The target was the dinitrogenase iron-molybdenum cofactor biosynthesis protein from bacteria, modelled as a sequence that may be only one domain of it. Proteins of this family are associated with building the metal cofactor of nitrogenase.

Target sequence: MAYRMLITHIKKASNRRKMFPMRTALAIWNGRISPVFDVSRQILLLDIENGTIVAKSSQRLDEHDPVRRAARLSEMGVETLLCGAISKPLANLLTAYGIKIISFIAGNVEEVISAYLAGDLPNPAMIMPGCRIRCRKLRNWR

The site lay mostly on loops. Trp29, Asn30, Arg32 and Pro35 formed one side, Val36, Asp38 and Val39 continued from it, and Ala85 to Ser87, Phe104 and the stretch from Met128 to Cys131 completed the surface, with Arg134 on a neighbouring helix. It was therefore largely greasy, with scattered charges. The binder was a nanobody, numbered sequentially along its chain.

Starting binder: QVQLVESGGGLVQAGGSLRLSCAASGSISNAEVMGWYRQAPGKQRELVAAIFGDDDTGYADSVKGRFTLSRDNAKNTVYLQMNSLKPEDTAVYYCNVMGSNQYWGQGTQVTVSS

Folding the sequences together gives this model.
């Protein structure tokens, strides 16, 4: 079992580029990026092929436990998460699943999607207001 | 390391007002985002209102125009002014502060009778 799960994880990471479109998740609330991912409840999933959105779907994320939340995103096939504030323990769990995180984003969901597709995230203009230490890399992206 | 204590909850008639306070044991001036969440019986916790480091705010659609979120950095306190209260606002209200770490208060009960 453990060996098969490891092999499946390696194959999943390799085969995602070959078998599935790139899947990006946004944590959303009221048309905006949700302020705190750890307790966000709504996920917008984007399937992206060659820089074009080929599917959108909305999913609920009802799990509050960080381990279950991270597993849920992995089960959804998420490769990249765009979110607001996120705790270090949850970020570490997502990274362990191979999920790329672009965090401490604030703004309108459609504007964030447009910037992401243009390769313009992280973007200093979309950094969560008043975020200093954990946003330093985002401020220096460009 | 930061403790949050909510107060200001209670029983109020529909149409009434309450002001919730969340007092922090340490400075909140460096928090990336702070907010109020609520959990009604049999429901999941939901975000009611959030305030960012530059005092920009966001509200759930169900409370826009009735609730106002503010803060006083000198007192390390976040406030939720709740006006025109409705029975569906009945819930335990929790304060959340996200900075280097995430902190939750213990909650304060708000009950709105019809």
């Amino acid at each position: 079992m453990a060996y098969r799960m490891l092999i499946t994880h390696i194959k999943k990471a390799s085969n995602r580029r070959k078998m599935f479109p790139m899947r990006t998740a946004l944590a959303i609330w009221n048309g905006r990026i949700s302020p705190v991912f750890d307790v966000s409840r709504q996920i917008l999933l984007l399937d992206i092929e060659n820089g074009t959105i080929v599917a959108k779907s909305s999913q609920r994320l009802d799990e509050h436990d960080p381990v279950r939340r991270a597993a849920r995103l992995s089960e959804m096939g998420v490769e990249t998460l765009l979110c607001g504030a996120i705790s270090k323990p949850l970020a570490n769990l997502l990274t362990a699943y191979g999920i790329k995180i672009i965090s401490f984003i604030a703004g309108n969901v459609e504007e964030v999607i447009s910037a992401y597709l243009a390769g313009d995230l992280p973007n200093p203009a979309m950094i969560m207001p008043g975020c200093r230490i954990r946003c330093r890399k985002l401020r220096n992206w460009r | 390391q930061v403790q949050l204590v909510e107060s200001g909850g209670g029983l109020v008639q529909a149409g009434g007002s309450l002001r919730l306070s969340c007092a922090a044991s340490g400075s909140i001036s460096n928090a990336e985002v702070m907010g109020w969440y609520r959990q009604a019986p049999g429901k999941q916790r939901e975000l009611v209102a959030a305030i960012f480091g530059d005092d920009d705010t966001g509200y759930a659609d169900s409370v826009k125009g009735r609730f106002t979120l503010s803060r006083d950095n000198a007192k390390n306190t976040v406030y939720l002014q709740m006006n025109s209260l409705k029975p569906e606002d009945t819930a335990v209200y929790y304060c959340n502060v996200m900075g280097s770490n995430q902190y939750w208060g213990q909650g304060t009960q708000v009950t709105v009778s019809s």

In the starting model, the binder's Phe52 lay against the target's Pro35, Met128 and Pro129, Met98 sat against Val36, Ile86 and Ser87, and the backbone of Tyr59 hydrogen-bonded to Asn30. Every structure and every binding effect described here was computed, not measured. Each candidate was compared with the incumbent, the best design up to that point.

## Candidate 1: F52P + Y59I

This pair of CDR2 mutations was predicted to weaken binding greatly, and the starting design remained the incumbent. Phe52 had covered the target's Pro35, Met128 and Pro129, while the backbone of Tyr59 had bonded to Asn30. With both residues replaced, the model no longer placed the binder reliably. Proline lacks the broad aromatic ring of phenylalanine, which may have cost cover over the greasy patch, but the two mutations could not be separated.

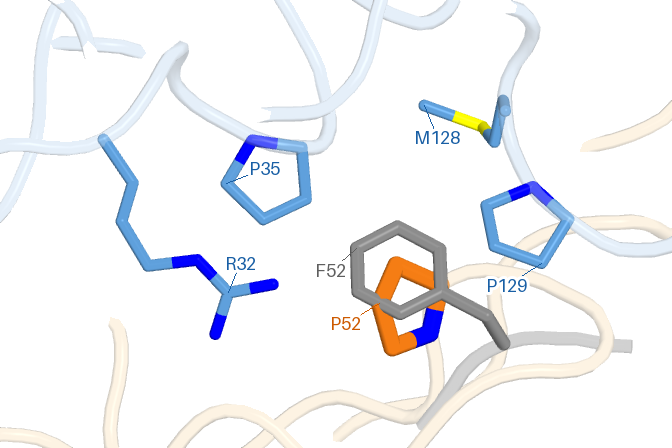
Close-up of F52P, laid onto the earlier design's pose, with the old side chain in gray, the new one in orange and the target's Arg32, Pro35, Met128 and Pro129 in blue. These views use one predicted model apiece and draw its polar contacts as dashes; the text counts only contacts that most of the models share.

## Candidate 2: E32I

This single CDR1 mutation was expected to give a stronger binder, by a clear margin, and it was carried forward in the new incumbent. Glu32 had rested against the target's Phe104 and Cys131. Ile32 kept the contact with Phe104 and also touched Met128 and Arg134. The likely reason is that an uncharged, greasy side chain suits Phe104 and Met128 better than a charged one.

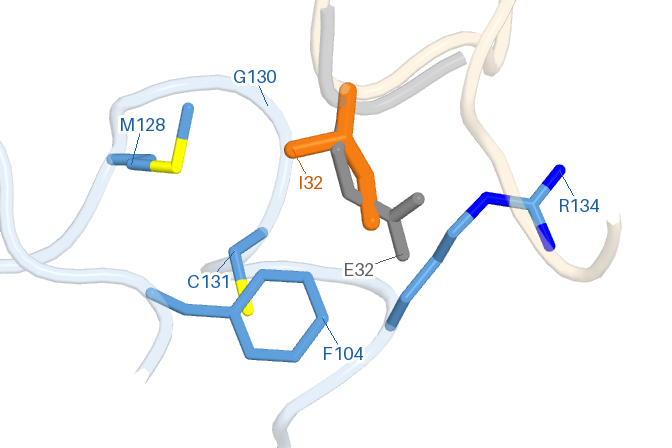
Close-up of E32I with the target's Phe104, Met128, Gly130, Cys131 and Arg134.

## Candidate 3: F52E + Y59V

Together, these mutations were computed to be strongly unfavorable, so the incumbent with Ile32 stayed in place. In that design Phe52 covered Arg32 as well as Pro35, Met128 and Pro129 of the target, and the backbone of Tyr59 still held Asn30. The altered binder had no dependable predicted placement. A charged glutamate probably suited the proline and methionine surface poorly, despite the nearby arginine, though the share owed to Y59V is unknown.

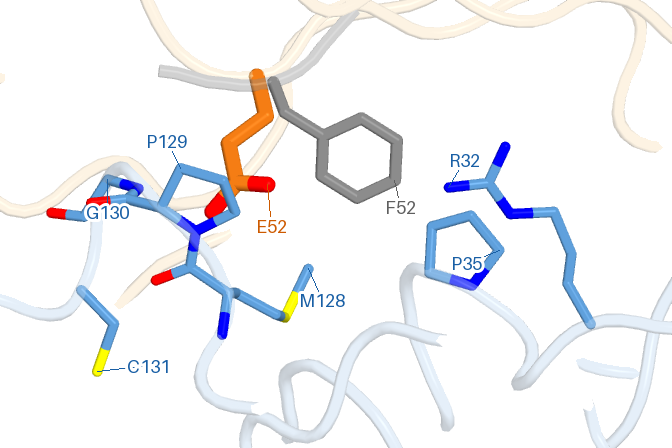
Close-up of F52E, laid onto the earlier design's pose, with the target's Arg32, Pro35, Met128, Pro129, Gly130 and Cys131.

## Candidate 4: G58F + G99Y

The combination of a CDR2 and a CDR3 mutation was expected to be a far weaker binder, and the incumbent was kept. Gly58 had only grazed the target's Trp29 and Arg32, and Gly99 had made no lasting contact in the incumbent. Once both carried large aromatic side chains, no trustworthy pose emerged. Bulk introduced at a close-fitting glycine is a plausible cause, but this pair alone could not show which position mattered.

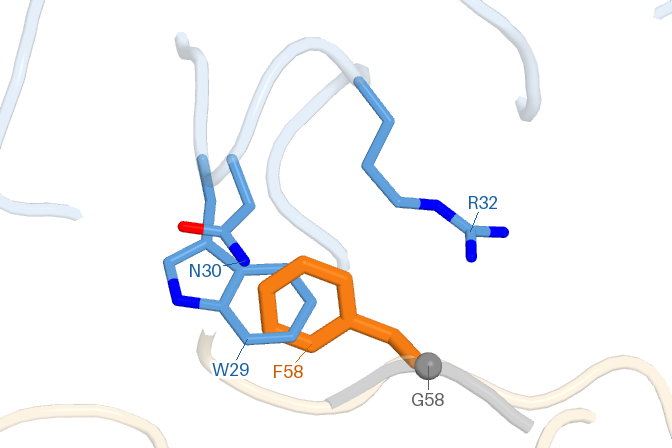
Close-up of G58F, laid onto the earlier design's pose, with the target's Trp29, Asn30 and Arg32.

## Candidate 5: G53D

This CDR2 mutation was predicted to be very harmful, and the incumbent was unchanged. Gly53 had made no stable contact with the target. Asp53, by contrast, lay against Gly130 and formed a salt bridge with the target's Arg134, a sensible pairing of opposite charges. The contacts therefore do not explain the result; they show only that a new salt bridge in a model need not bring a better prediction.

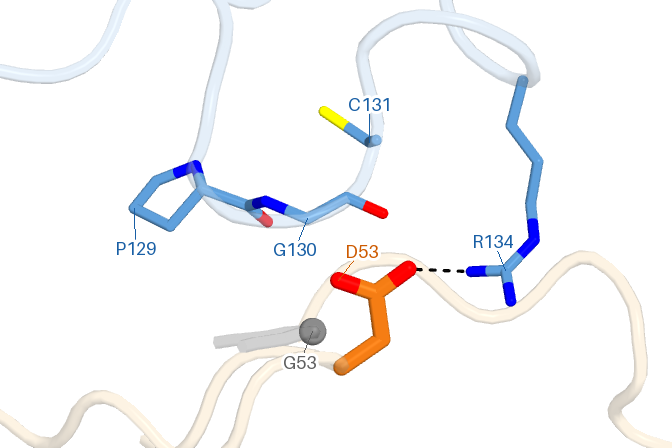
Close-up of G53D with the target's Pro129, Gly130, Cys131 and Arg134.

## Candidate 6: G53P

At the same position, proline was also predicted to weaken binding severely, leaving the incumbent as it was. Neither Gly53 nor Pro53 held the target directly, so the visible changes lay elsewhere. Ile32 lost Met128, Phe52 exchanged Pro129 for Ala106, and Gln44 gained a hydrogen bond to Arg41 while losing its packing against Asp62. Proline's rigidity may have disturbed the CDR2 loop, although these mixed changes do not prove it.

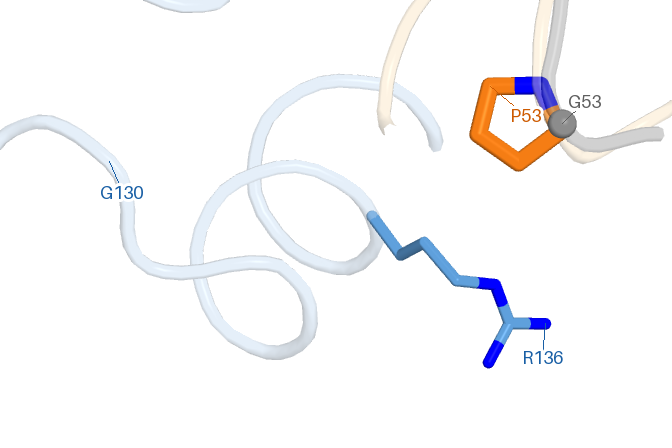
Close-up of G53P with the target's Gly130 and Arg136.

## Candidate 7: A50G

Removing one methyl group from CDR2 was computed to be highly unfavorable, and the mutation was not adopted. Ala50 had packed against the target's Pro35. With Gly50 the predicted placement became unreliable. Glycine has no side chain to offer Pro35 and makes the backbone more flexible, so either effect could have contributed.

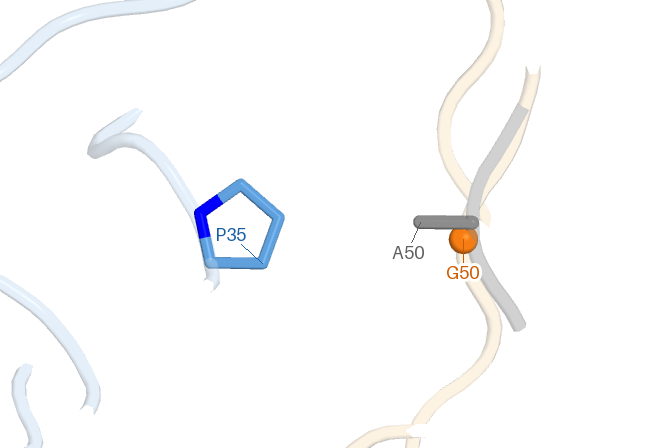
Close-up of A50G with the target's Pro35.

## Candidate 8: V33I

This small enlargement in CDR1 was expected to make a much weaker binder, and Val33 was retained. Val33 had touched the target's Met128; Ile33 touched both Met128 and Pro35, but the whole pose shifted. Ala50 lost Pro35, Ile32 lost Phe104 and Phe52 lost Pro129, while Phe52 reached Trp29, Met98 reached Phe104 and Gln102 reached Val36. The extra bulk probably did not fit the original arrangement, even though its greasy character was unchanged.

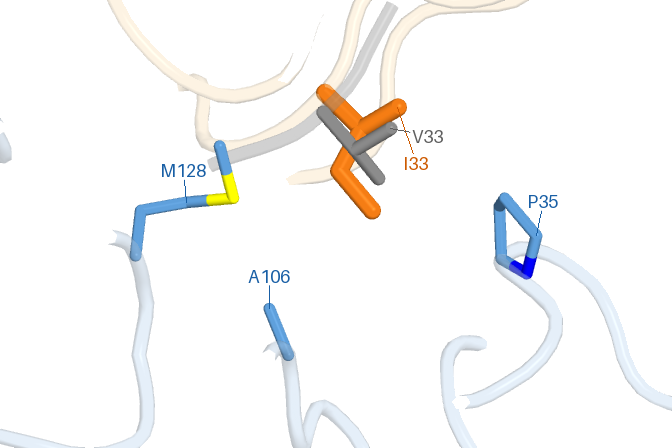
Close-up of V33I, with the old binder laid onto the new pose, and the target's Pro35, Ala106 and Met128.

## Candidate 9: N30I + Y59W

These two mutations, in CDR1 and CDR2, were together predicted to be very harmful, and the incumbent survived. Asn30 had packed against the target's Arg134 and bonded to it through its backbone; Ile30 held neither contact. Trp59 kept the backbone hydrogen bond to the target's Asn30. Asp54 also lost Pro129, whereas Ile32 gained Cys135 and Gln44 gained a bond to Arg41. Losing the hold on Arg134 may have mattered, but the pair leaves the blame undivided.

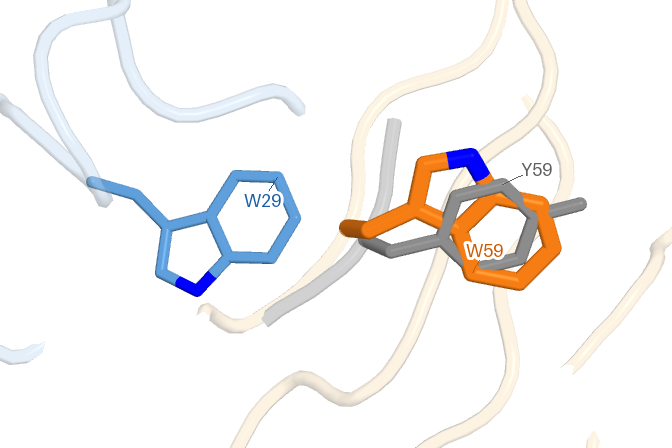
Close-up of Y59W with the target's Trp29.

## Candidate 10: G53R + S100G

This pair was predicted to be harmless, with binding about level with the incumbent, which was kept. Arg53 packed against the target's Pro129 and Gly130, and its side chain bonded to the backbone of Gly130. In CDR3, Ser100 had hydrogen-bonded to Arg134, and Gly100 could not. Gln44 also gained a bond to Arg41. Polar gains may have offset a polar loss, but the combined result cannot show the value of either mutation.

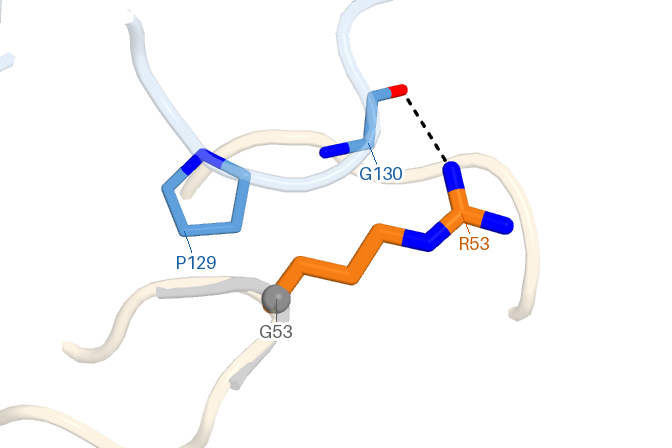
Close-up of G53R with the target's Pro129 and Gly130.

## Candidate 11: Q102E

This CDR3 mutation was predicted to weaken binding drastically, so Gln102 remained. Gln102 had made only slight contact with the target's Val36 and Asp38. Glu102 placed a negative charge close to Asp38, which is negative too. Repulsion between like charges is the simplest explanation.

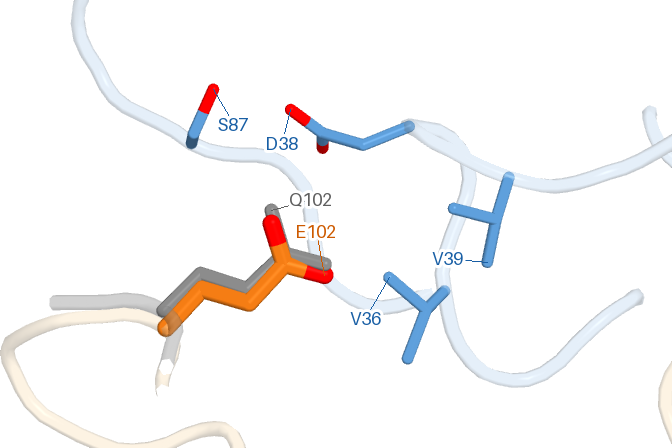
Close-up of Q102E with the target's Val36, Asp38, Val39 and Ser87.

## Candidate 12: S100A

This mutation was computed to be neutral, and the incumbent was again left in place. Ser100 had hydrogen-bonded to the target's Arg134, while Ala100 made no stable contact. The bond therefore seems to have added little to the prediction, perhaps because a polar contact with a charged, water-loving side chain is easily replaced by water.

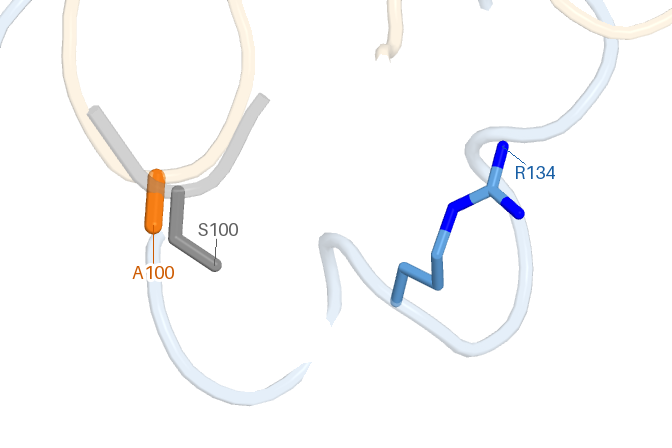
Close-up of S100A with the target's Arg134.

## Candidate 13: G58F

Tested alone, this CDR2 mutation was expected to yield a far weaker binder, and Gly58 was kept. The glycine had lain lightly beside the target's Trp29 and Arg32; with Phe58, the model again found no reliable placement. G58F was thus enough by itself to cause a large predicted loss, without G99Y. A bulky ring probably had too little room here.

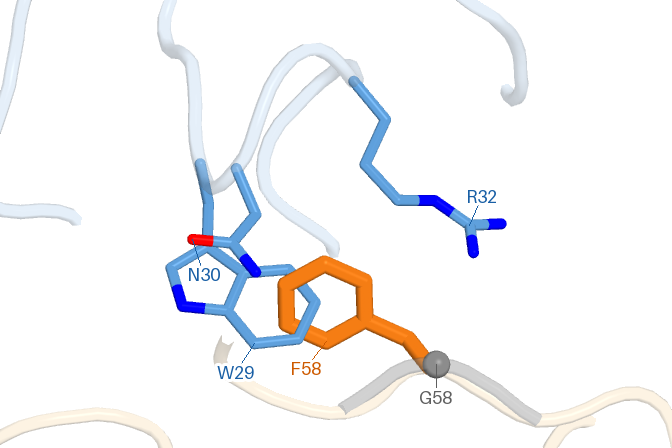
Close-up of G58F alone, laid onto the earlier design's pose, with the target's Trp29, Asn30 and Arg32.

## Candidate 14: G53S + M98F

This pair was predicted to strengthen binding clearly, and both mutations joined E32I in the new incumbent. Ser53 used its side chain to hydrogen-bond to the backbone of the target's Pro129 and Gly130, where Gly53 had made no lasting contact. In CDR3, Phe98 kept Met98's contacts with Val36, Ala85, Ile86 and Ser87 and added Phe104. Gln44 also gained a bond to Arg41. A small polar group and a greasy aromatic ring both suited their surroundings, but their separate contributions are unknown.

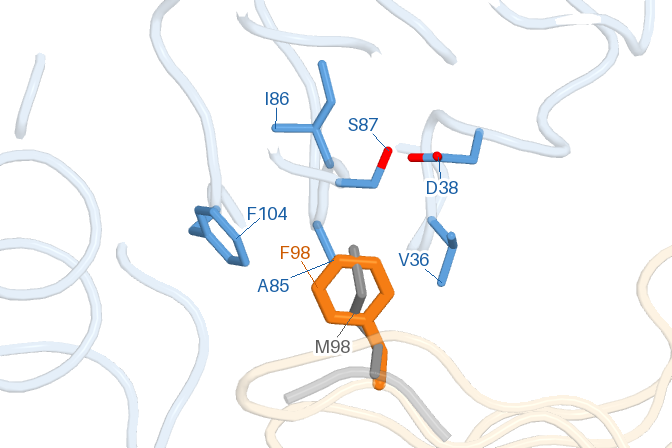
Close-up of M98F with the target's Val36, Asp38, Ala85, Ile86, Ser87 and Phe104.

## Candidate 15: F52Q + Y59W

These CDR2 mutations were jointly computed to be strongly unfavorable, and the incumbent was retained. Phe52 had covered the target's Arg32, Pro35, Met128 and Pro129, and the backbone of Tyr59 had bonded to Asn30. Neither new residue was placed with confidence. Glutamine is polar and lacks an aromatic ring, a likely poor match for this patch, though Y59W may have contributed.

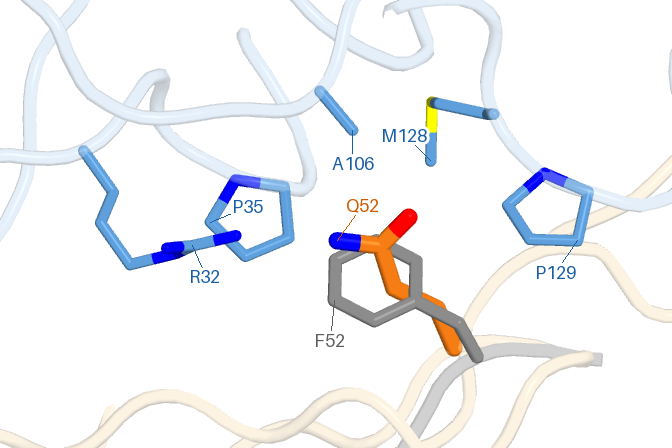
Close-up of F52Q with the target's Arg32, Pro35, Ala106, Met128 and Pro129.

## The final design and what the target wants

The best design carried E32I, G53S and M98F, and was predicted to bind far better than the starting nanobody.

Final binder: QVQLVESGGGLVQAGGSLRLSCAASGSISNAIVMGWYRQAPGKQRELVAAIFSDDDTGYADSVKGRFTLSRDNAKNTVYLQMNSLKPEDTAVYYCNVFGSNQYWGQGTQVTVSS

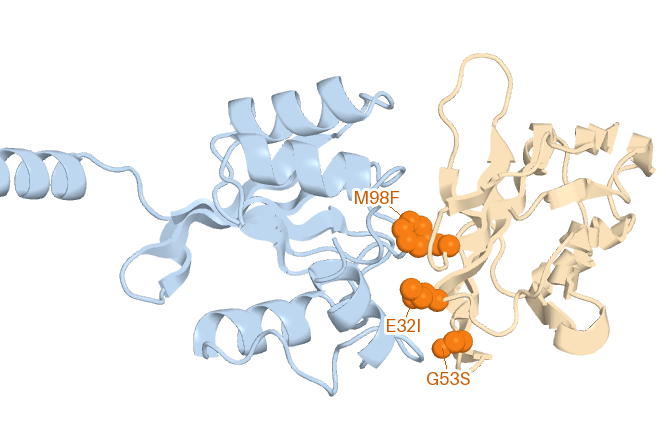
The whole final complex, with the target in pale blue, the binder in pale orange and the side chains that differ from the start as orange spheres.

The predictions favor a greasy surface with selected polar contacts. At position 32, isoleucine suited the area around the target's Phe104 and Met128 better than glutamate. Position 98 appears to want a large greasy side chain facing Val36, Ile86 and Phe104; phenylalanine is promising there, although it was tested only with G53S.

In CDR2, Phe52 is best kept over Pro35, Met128 and Pro129: proline, glutamate and glutamine all accompanied large predicted losses, but always alongside a change at Tyr59. That leaves both positions uncertain. Space was tight elsewhere. Ala50 and Val33 tolerated neither the smaller nor the larger replacement tried, respectively, and Gly58 should not become phenylalanine.

Position 53 was selective. Serine appeared in an improved pair and arginine in a neutral one, both bonding to the target's backbone, whereas aspartate and proline were harmful alone. Near Asp38, a negative charge at position 102 is best avoided. The Ser100 bond to Arg134 seems dispensable, while Asn30's hold on that arginine is worth keeping as a precaution, since its loss was tested only together with Y59W.